# Editing a minibinder against Soj

The starting design is a 66-residue minibinder with two helices joined by a loop, and the model cannot place it reliably on its target. That target is the sporulation initiation inhibitor protein Soj from Borreliaceae, or possibly one domain of it.

Target: MKIISVINQKGGVGKTTSAINISYSMTLLNKKILLIDIDSQGNSTSGTNTSERITENSSYELINKKIKVKPLNHFKLDIIPSSIKLALLEKELINELSRENFLKNALTLYEKDKYDFIIIDCPPTLSILTINALIASNYLLIPIETEFFAFEGINQLIDTINTVKQINKTLEIAGVFINKYDIRNKTKEKYVSSLKKVFKEKLLNTKIRKNITISKSQEAKMPVYEYDKESNAAKDFLELSKEIINIIKE

Starting design: SPTREELLNIAIKAIRRAAKNFDAEMEAVANMPDLSDEDRKEAKERIKKAYAQAVFFPYQLYLYAR

A model of the two together, with the target as the first chain:
């Protein structure tokens, strides 16, 4: 069983849609997947579930109570949804001993063979929740847009990862991938080349193309493959998931 | 598991690196000749946010380990 956190250097890069659609695409590749939403804004929860009534089977209970939570099922995907109570968790944990290990310890309650991968959708900040995810994880996935400011803060992200690796020594970047890629905008190719220089072999080959179908599938609260399996977006996430599985298998 | 002394050293080094990255990125943005005033302001705000994010966890380690 491998634990993979999806993180980014800033909000708005499609982290949540990537977490959902990578997770679902892995189920299409016959992997048993648990998606855990630890963002108090609940974007993965909203994209897969419409209920505000999820109060006792959430990532809040998983982290705060350190108990085995029964996942919800959405299509083929098992999901531990977020809760608005996650916003209080940093305050509730501030004085707890080993507060950075709560998620790691809670995940040991799951049977080793139940899931091939646990995917954690992290908040867009480096809160105690994100630190819990990083310390619990074997691998990181980092969606990046090719935009003018793509490199601001990139060294801070790399150094944060390296700091956490001193505590979680097995943590590795599985990959960095380009999201919202516009094949028609050739001026962005210089940003792709620059990302390649920074991340080298960690920059994945598969790019997720910009596609209105992705936002439409999120509004419909379903994976893009279920919304339109013939879309470029469905194909891109499937190819990305194949690439990720091959890297982690090695 | 890391000792208190090891955690303190990890925290101090991480804070120093974050400050170094902040200074380098702010200087790089200041020296870019082709940025509009608005793009330069946005770049600086992103650098500030990245710095704040980068020091959060090391500072918590520092408070714990000091």
């Amino acid at each position: 069983m491998k634990i993979i956190s999806v993180i980014n250097q800033k909000g708005g890069v499609g982290k949540t849609t990537s977490a959902i659609n990578i997770s679902y695409s892995m189920t299409l590749l016959n992997k048993k997947i648990l998606l855990i939403d630890i963002d108090s804004q609940g974007n993965s929860t909203s994209g897969t579930n419409t209920s505000e009534r999820i109060t006792e089977n959430s990532s809040y209970e998983l982290i705060n109570k350190k108990i085995k939570v029964k996942p919800l099922n959405h299509f083929k995907l098992d999901i531990i949804p977020s809760s608005i109570k996650l916003a209080l968790l940093e305050k509730e944990l501030i004085n707890e001993l080993s507060r950075e290990n709560f998620l790691k310890n809670a995940l040991t309650l799951y049977e080793k063979d139940k899931y091939d991968f646990i995917i954690i959708d992290c908040p867009p900040t480096l809160s105690i929740l994100t630190i819990n995810a990083l310390i619990a994880s074997n691998y990181l996935l980092i969606p990046i847009e090719t935009e003018f400011f793509a490199f601001e803060g990139i060294n801070q992200l790399i150094d944060t990862i390296n700091t956490v690796k001193q505590i979680n020594k097995t943590l590795e970047i599985a990959g960095v991938f380009i999201n919202k890629y516009d094949i028609r905008n050739k001026t962005k190719e210089k940003y792709v080349s620059s990302l390649k220089k920074v991340f080298k072999e960690k920059l994945l080959n598969t790019k997720i193309r910009k596609n209105i179908t992705i936002s439409k599938s999120q509004e419909a609260k379903m994976p893009v493959y279920e919304y339109d399996k013939e879309s470029n977006a469905a194909k891109d996430f499937l190819e990305l998931s194949k690439e990720i599985i091959n890297i982690i298998k090695e | 598991s890391p000792t208190r002394e090891e955690l303190l050293n990890i925290a101090i080094k991480a804070i120093r690196r974050a400050a170094k990255n902040f200074d380098a990125e702010m200087e790089a943005v200041a020296n870019m000749p082709d940025l509009s005033d608005e793009d330069r302001k946005e770049a600086k705000e992103r650098i500030k946010k990245a710095y704040a994010q980068a020091v959060f966890f090391p500072y918590q380690l520092y408070l714990y380990a000091r």

Every complex here is modeled, so structures and binding outcomes alike are predictions, not measurements. Each candidate is made from, and compared with, the best design so far, called the parent. Edits are always to the binder.

## The binder's two helices

The first candidate combines A14Q in helix 1 with F57Y in helix 2. Neither original residue has a known partner, since the parent's placement is uncertain. By the model, this candidate is less likely to bind. Both edits add polar groups, but no settled pose emerges to explain the loss.

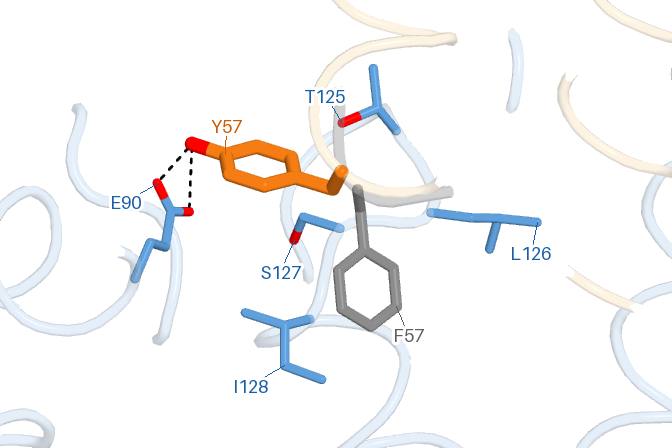
F57Y near target E90, L126 and I128, with the old binder laid onto the new pose, the old side chain gray, the new one orange and target residues blue. Only one of the repeated predictions is pictured each time, with dashes for its possible hydrogen bonds; only those that persist from model to model count as bonds in the text.

Next, A43H and F57E put histidine and glutamate in helix 2, replacing nonpolar residues with no assignable contacts. Predicted binding again becomes less likely, and the pose stays unresolved. Trading an aromatic ring for a charge may remove useful hydrophobic surface, though A43H could also be responsible.

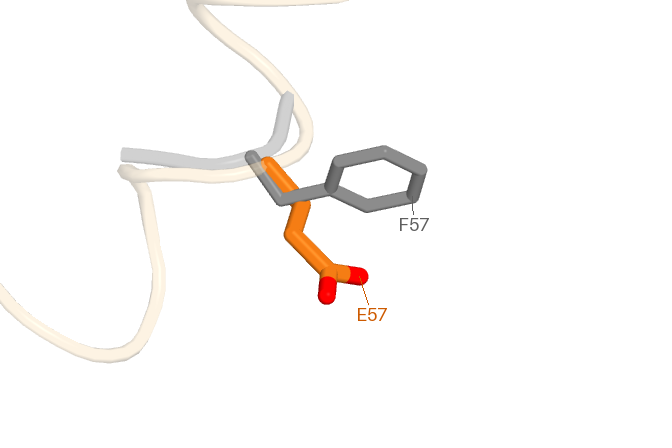
F57E, with the old binder laid onto the new pose and no target residue near enough to draw.

Y51F removes the hydroxyl from a helix 2 tyrosine whose partners are also unknown. The model finds this candidate about as likely to bind as the parent and still cannot place it, so the edit is dropped.

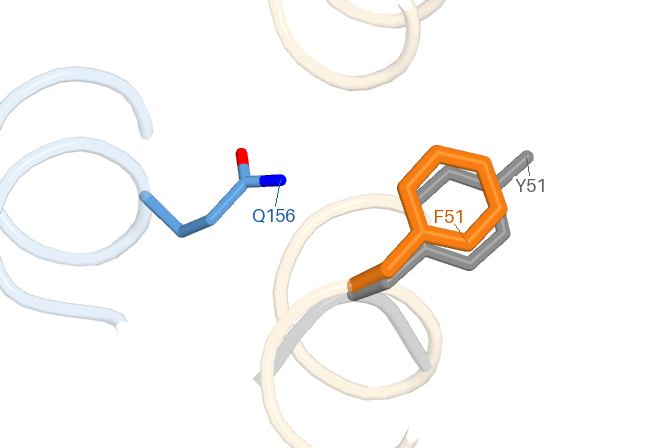
Y51F with target Q156.

E42K reverses a charge in helix 2, while F56H introduces a smaller, more polar ring. Neither old residue has reliable contacts. The pair is less likely to bind in the model, with no dependable pose to show why. The starting design remains the parent.

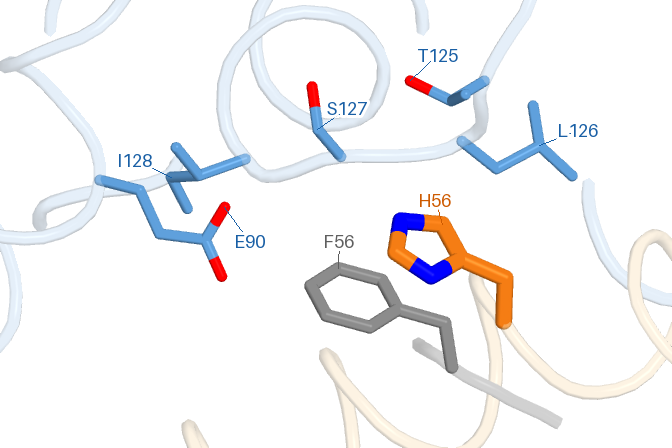
F56H with target E90 and T125 through I128.

## Helix 1 and the far end of helix 2

N21I replaces a polar helix 1 residue, again without defined partners, with a branched hydrocarbon. By the model, this candidate is far more likely to bind. The binder now has a clear placement, with I21 lying against target N155, Q156 and D159.

Although those residues are polar, their side chains contain carbon segments. Isoleucine plausibly covers these without burying an amide of its own, and it also suits a helix better than asparagine. N21I is carried forward.

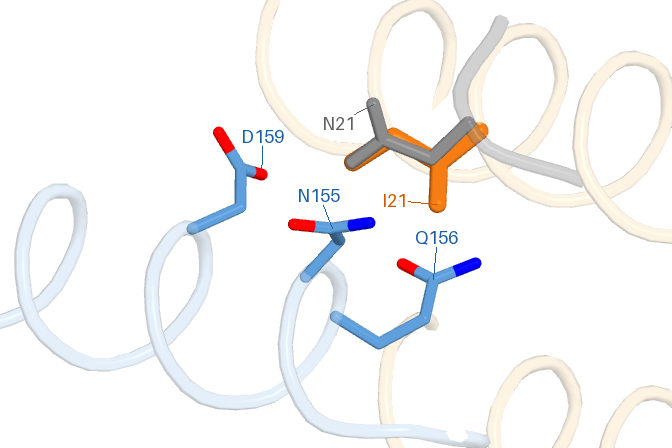
N21I with target N155, Q156 and D159.

The following candidate makes E25Q and Q53V. In the parent, binder E25 hydrogen-bonds to target N155, and binder Q53 rests against target T125 and L126. Binding becomes far less likely in the model, and the defined pose disappears. Neutralizing E25 may weaken its hydrogen bond, or valine may be too short to replace Q53, but the effects cannot be separated. Both edits are discarded.

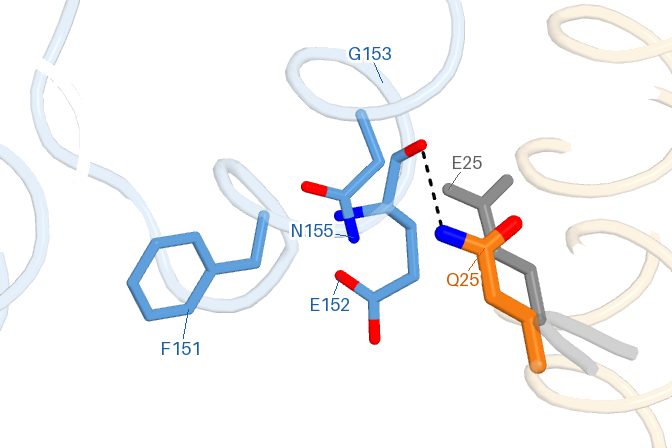
E25Q with target F151, E152, G153 and N155.

F56L and Y64I exchange two helix 2 rings for aliphatic side chains. Binder F56 leans on target I128, whereas Y64 only grazes target L97. The model judges the pair more likely to bind, and both edits enter the parent.

L56 only brushes target L126, while I64 meets target E100. Elsewhere, binder F57 gains target T160 and T163, binder Q60 gains target I131, and binder A14 eases away from target T163. Smaller side chains may let helix 2 settle better, though neither edit can be credited alone.

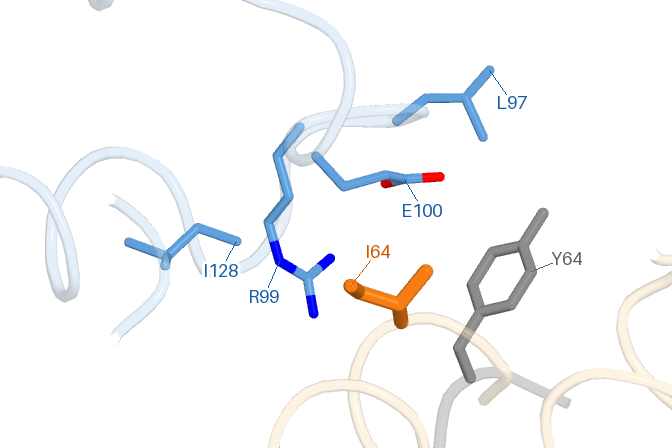
Y64I with target L97, R99, E100 and I128.

## Positions facing target D159 to I167

P2M alters the binder's opening loop, where proline touches target I167. It comes with A14V, at an alanine lightly contacting target D159 and T163. This candidate is predicted to be less likely to bind and is set aside. M2 still reaches I167 and V14 presses on T163, but binder L61 loses I167. The added bulk may disturb the seating of helix 2.

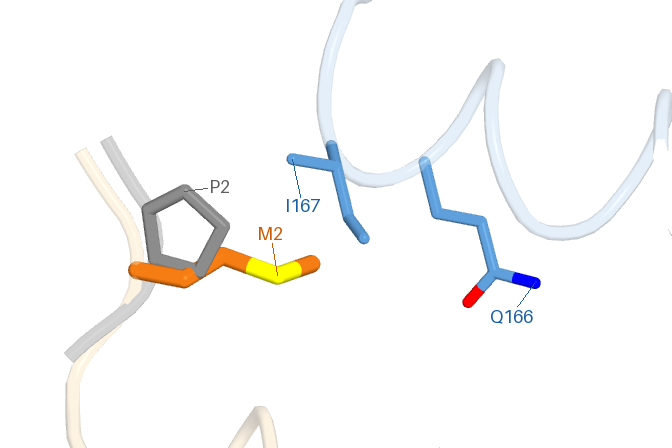
P2M with target Q166 and I167.

A14S changes the same alanine beside target D159 and T163, while I64E replaces the isoleucine lying against target E100. The modeled chance of binding falls sharply, so the parent stands.

S14 hydrogen-bonds to T163, E64 forms a salt bridge with target R99, and binder Q60 also bonds to R99. However, E64 sits near the like charge of E100, and binder F57 loses target T160, T163 and V164. Repulsion and lost packing probably outweigh the new polar bonds.

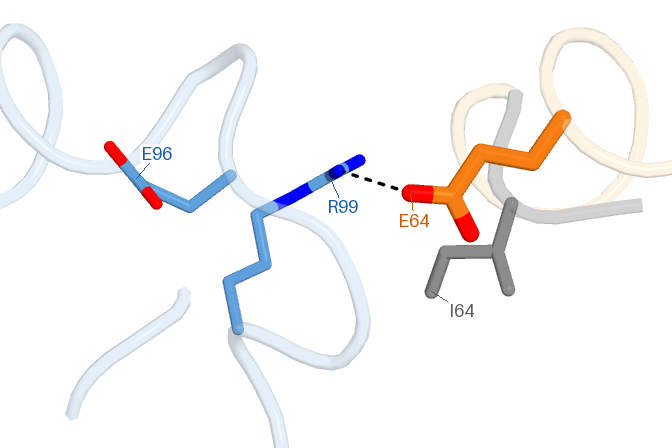
I64E with target E96 and R99, the old binder laid onto the new pose.

E42K now returns alongside P58Y. Neither helix 2 residue makes lasting contact with the target in the parent. According to the model, the candidate is more likely to bind, and it becomes the parent.

K42 lies against target F149. Y58 contacts target T160 and T163, hydrogen-bonding to both the side chain and backbone of T160. Binder A43 gains target E152 and binder A50 gains target G153 and Q156, although F57 gives up T163. Removing proline may regularize the helix while tyrosine extends its reach, but either edit could contribute.

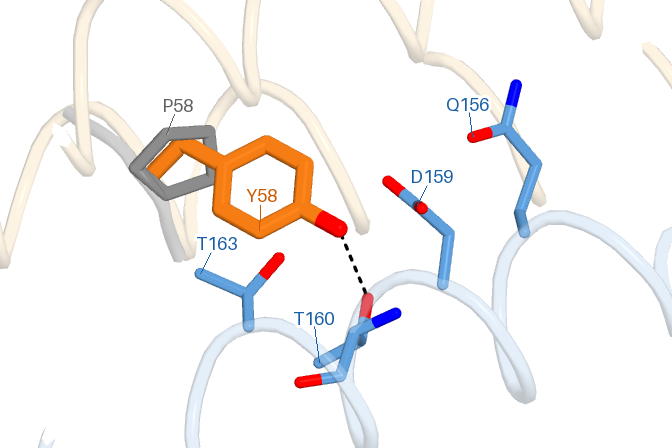
P58Y with target Q156, D159, T160 and T163.

R17Y replaces a helix 1 arginine that forms a salt bridge with target D159 and a hydrogen bond with target T163. The model makes binding less likely, so arginine stays. Y17 still touches D159, and binder Y58 gains a hydrogen bond to it, but this apparently cannot replace arginine's charge pairing and its bond to T163.

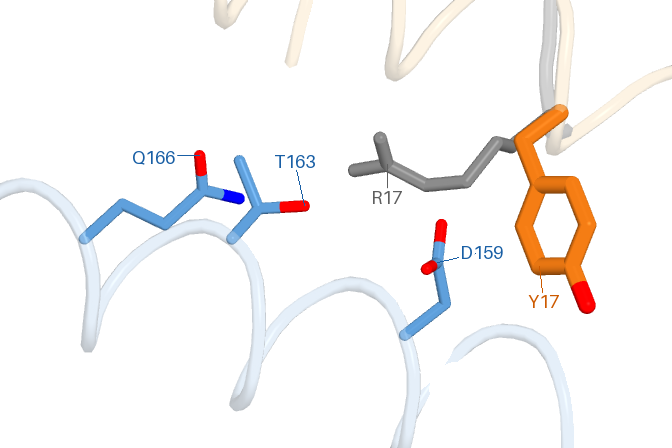
R17Y with target D159, T163 and Q166.

## Helix 2 and the target's loops

D39K and A50S come together. Binder D39 contacts target F149, and A50 sits against target G153 and Q156. The predicted likelihood of binding is essentially unchanged, and neither edit is kept. K39 skims target F148 and F149, while S50 retains alanine's partners, suggesting that either small residue fits there.

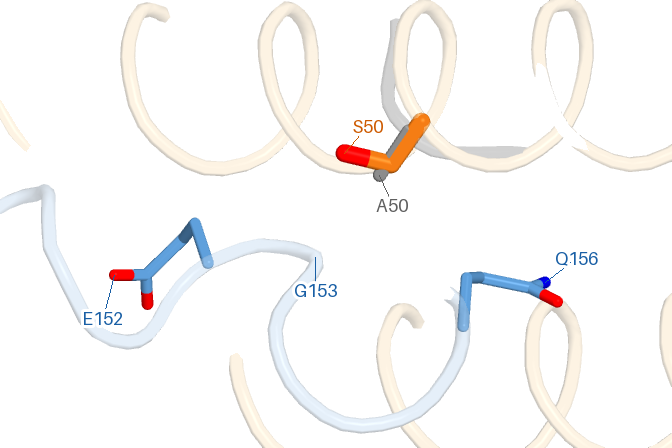
A50S with target E152, G153 and Q156.

L56H changes a leucine that has no persistent target contact in this parent. By the model, binding is about equally likely, and leucine stays. H56 makes glancing contact with target E90, L126 and S127, and binder Y58 adds a hydrogen bond to target D159. Position 56 seems peripheral in this pose.

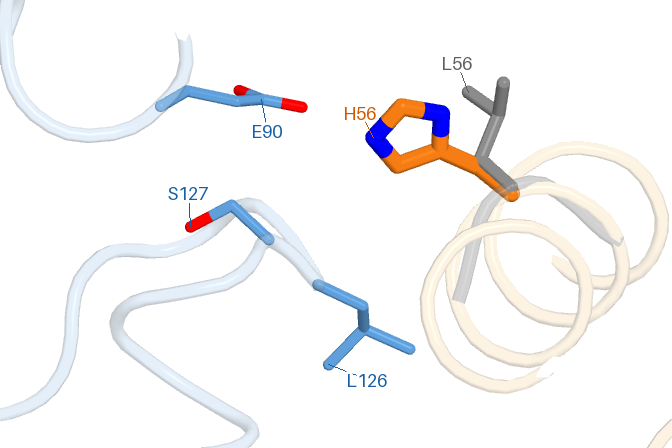
L56H with target E90, L126 and S127.

## The nonpolar side chains of helix 1

L7H and I10Q introduce polar groups where binder L7 meets target I167 and I10 meets target Q166. The candidate is less likely to bind in the model and is dropped.

Neither new residue holds a target contact. Binder P2 loses I167, A43 loses target E152, and Y58 trades its bond to the target's T160 side chain for bonds to D159. A salt bridge appears between binder D34 and target K190, but seemingly does not repay the lost packing.

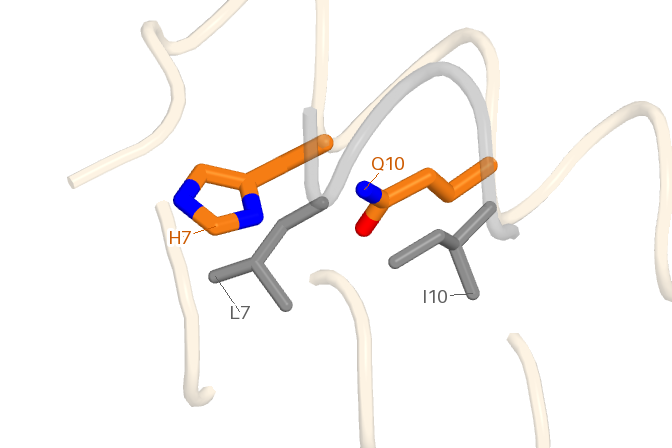
L7H and I10Q, with the old binder laid onto the new pose and no target residue near enough to draw.

F22Y adds a hydroxyl to a ring that only just reaches target Q156. The modeled chance of binding holds about level, and the parent is retained. Y22 makes the same faint contact, so the hydroxyl appears to add little.

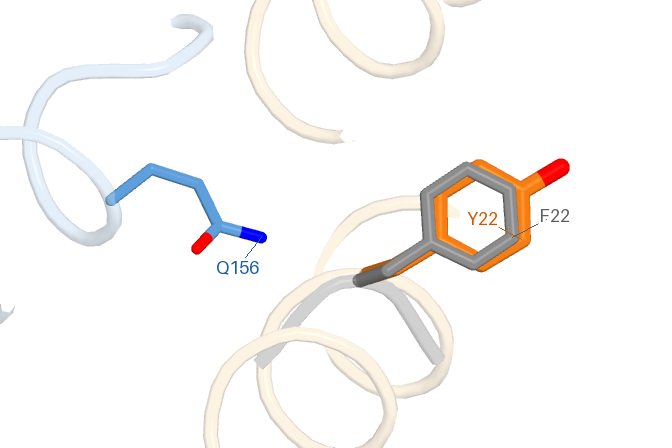
F22Y with target Q156.

## The whole interface

The best design carries N21I, E42K, F56L, P58Y and Y64I. By the model, it is far more likely to bind than the starting design, and its interface is predicted with confidence.

Final design: SPTREELLNIAIKAIRRAAKIFDAEMEAVANMPDLSDEDRKKAKERIKKAYAQAVLFYYQLYLIAR

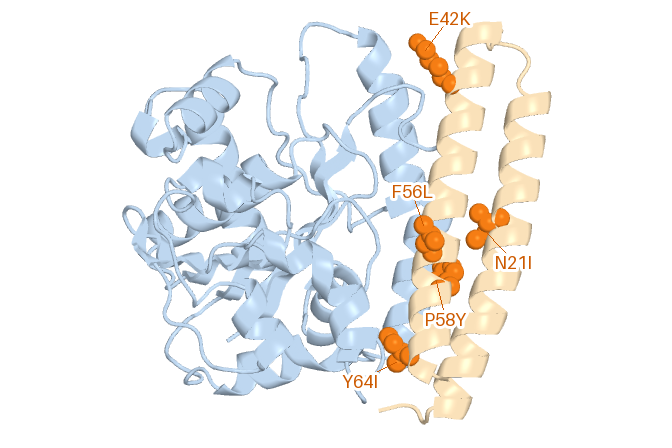
The final complex, with the target pale blue, the binder pale orange and side chains that differ from the start as orange spheres.

On helix 1, the predictions favor isoleucine at position 21 against target N155, Q156 and D159, and arginine at 17 to pair with D159. Single edits support both choices. Paired edits suggest keeping nonpolar L7 and I10 near target I167 and Q166, a small alanine at 14, and E25 bonded to target N155.

On helix 2, the favored design sets aromatic F57 against target L126, I131, L134, T160 and V164, with Y58 bonding to T160. Aliphatic L61 and I64 extend this patch to target I167 and I128. Binder K42 and R46 cover target F149, while small residues at 43, 50 and 54 lie close to target E152, G153 and Q156.

Although mostly on the evidence of paired edits, the predictions discourage glutamate at 64 beside target E100 or at 57, polar replacements at 7 and 10, added bulk at 2 and 14, and E25Q with Q53V. They favor preserving close nonpolar packing over adding polar bonds at its expense.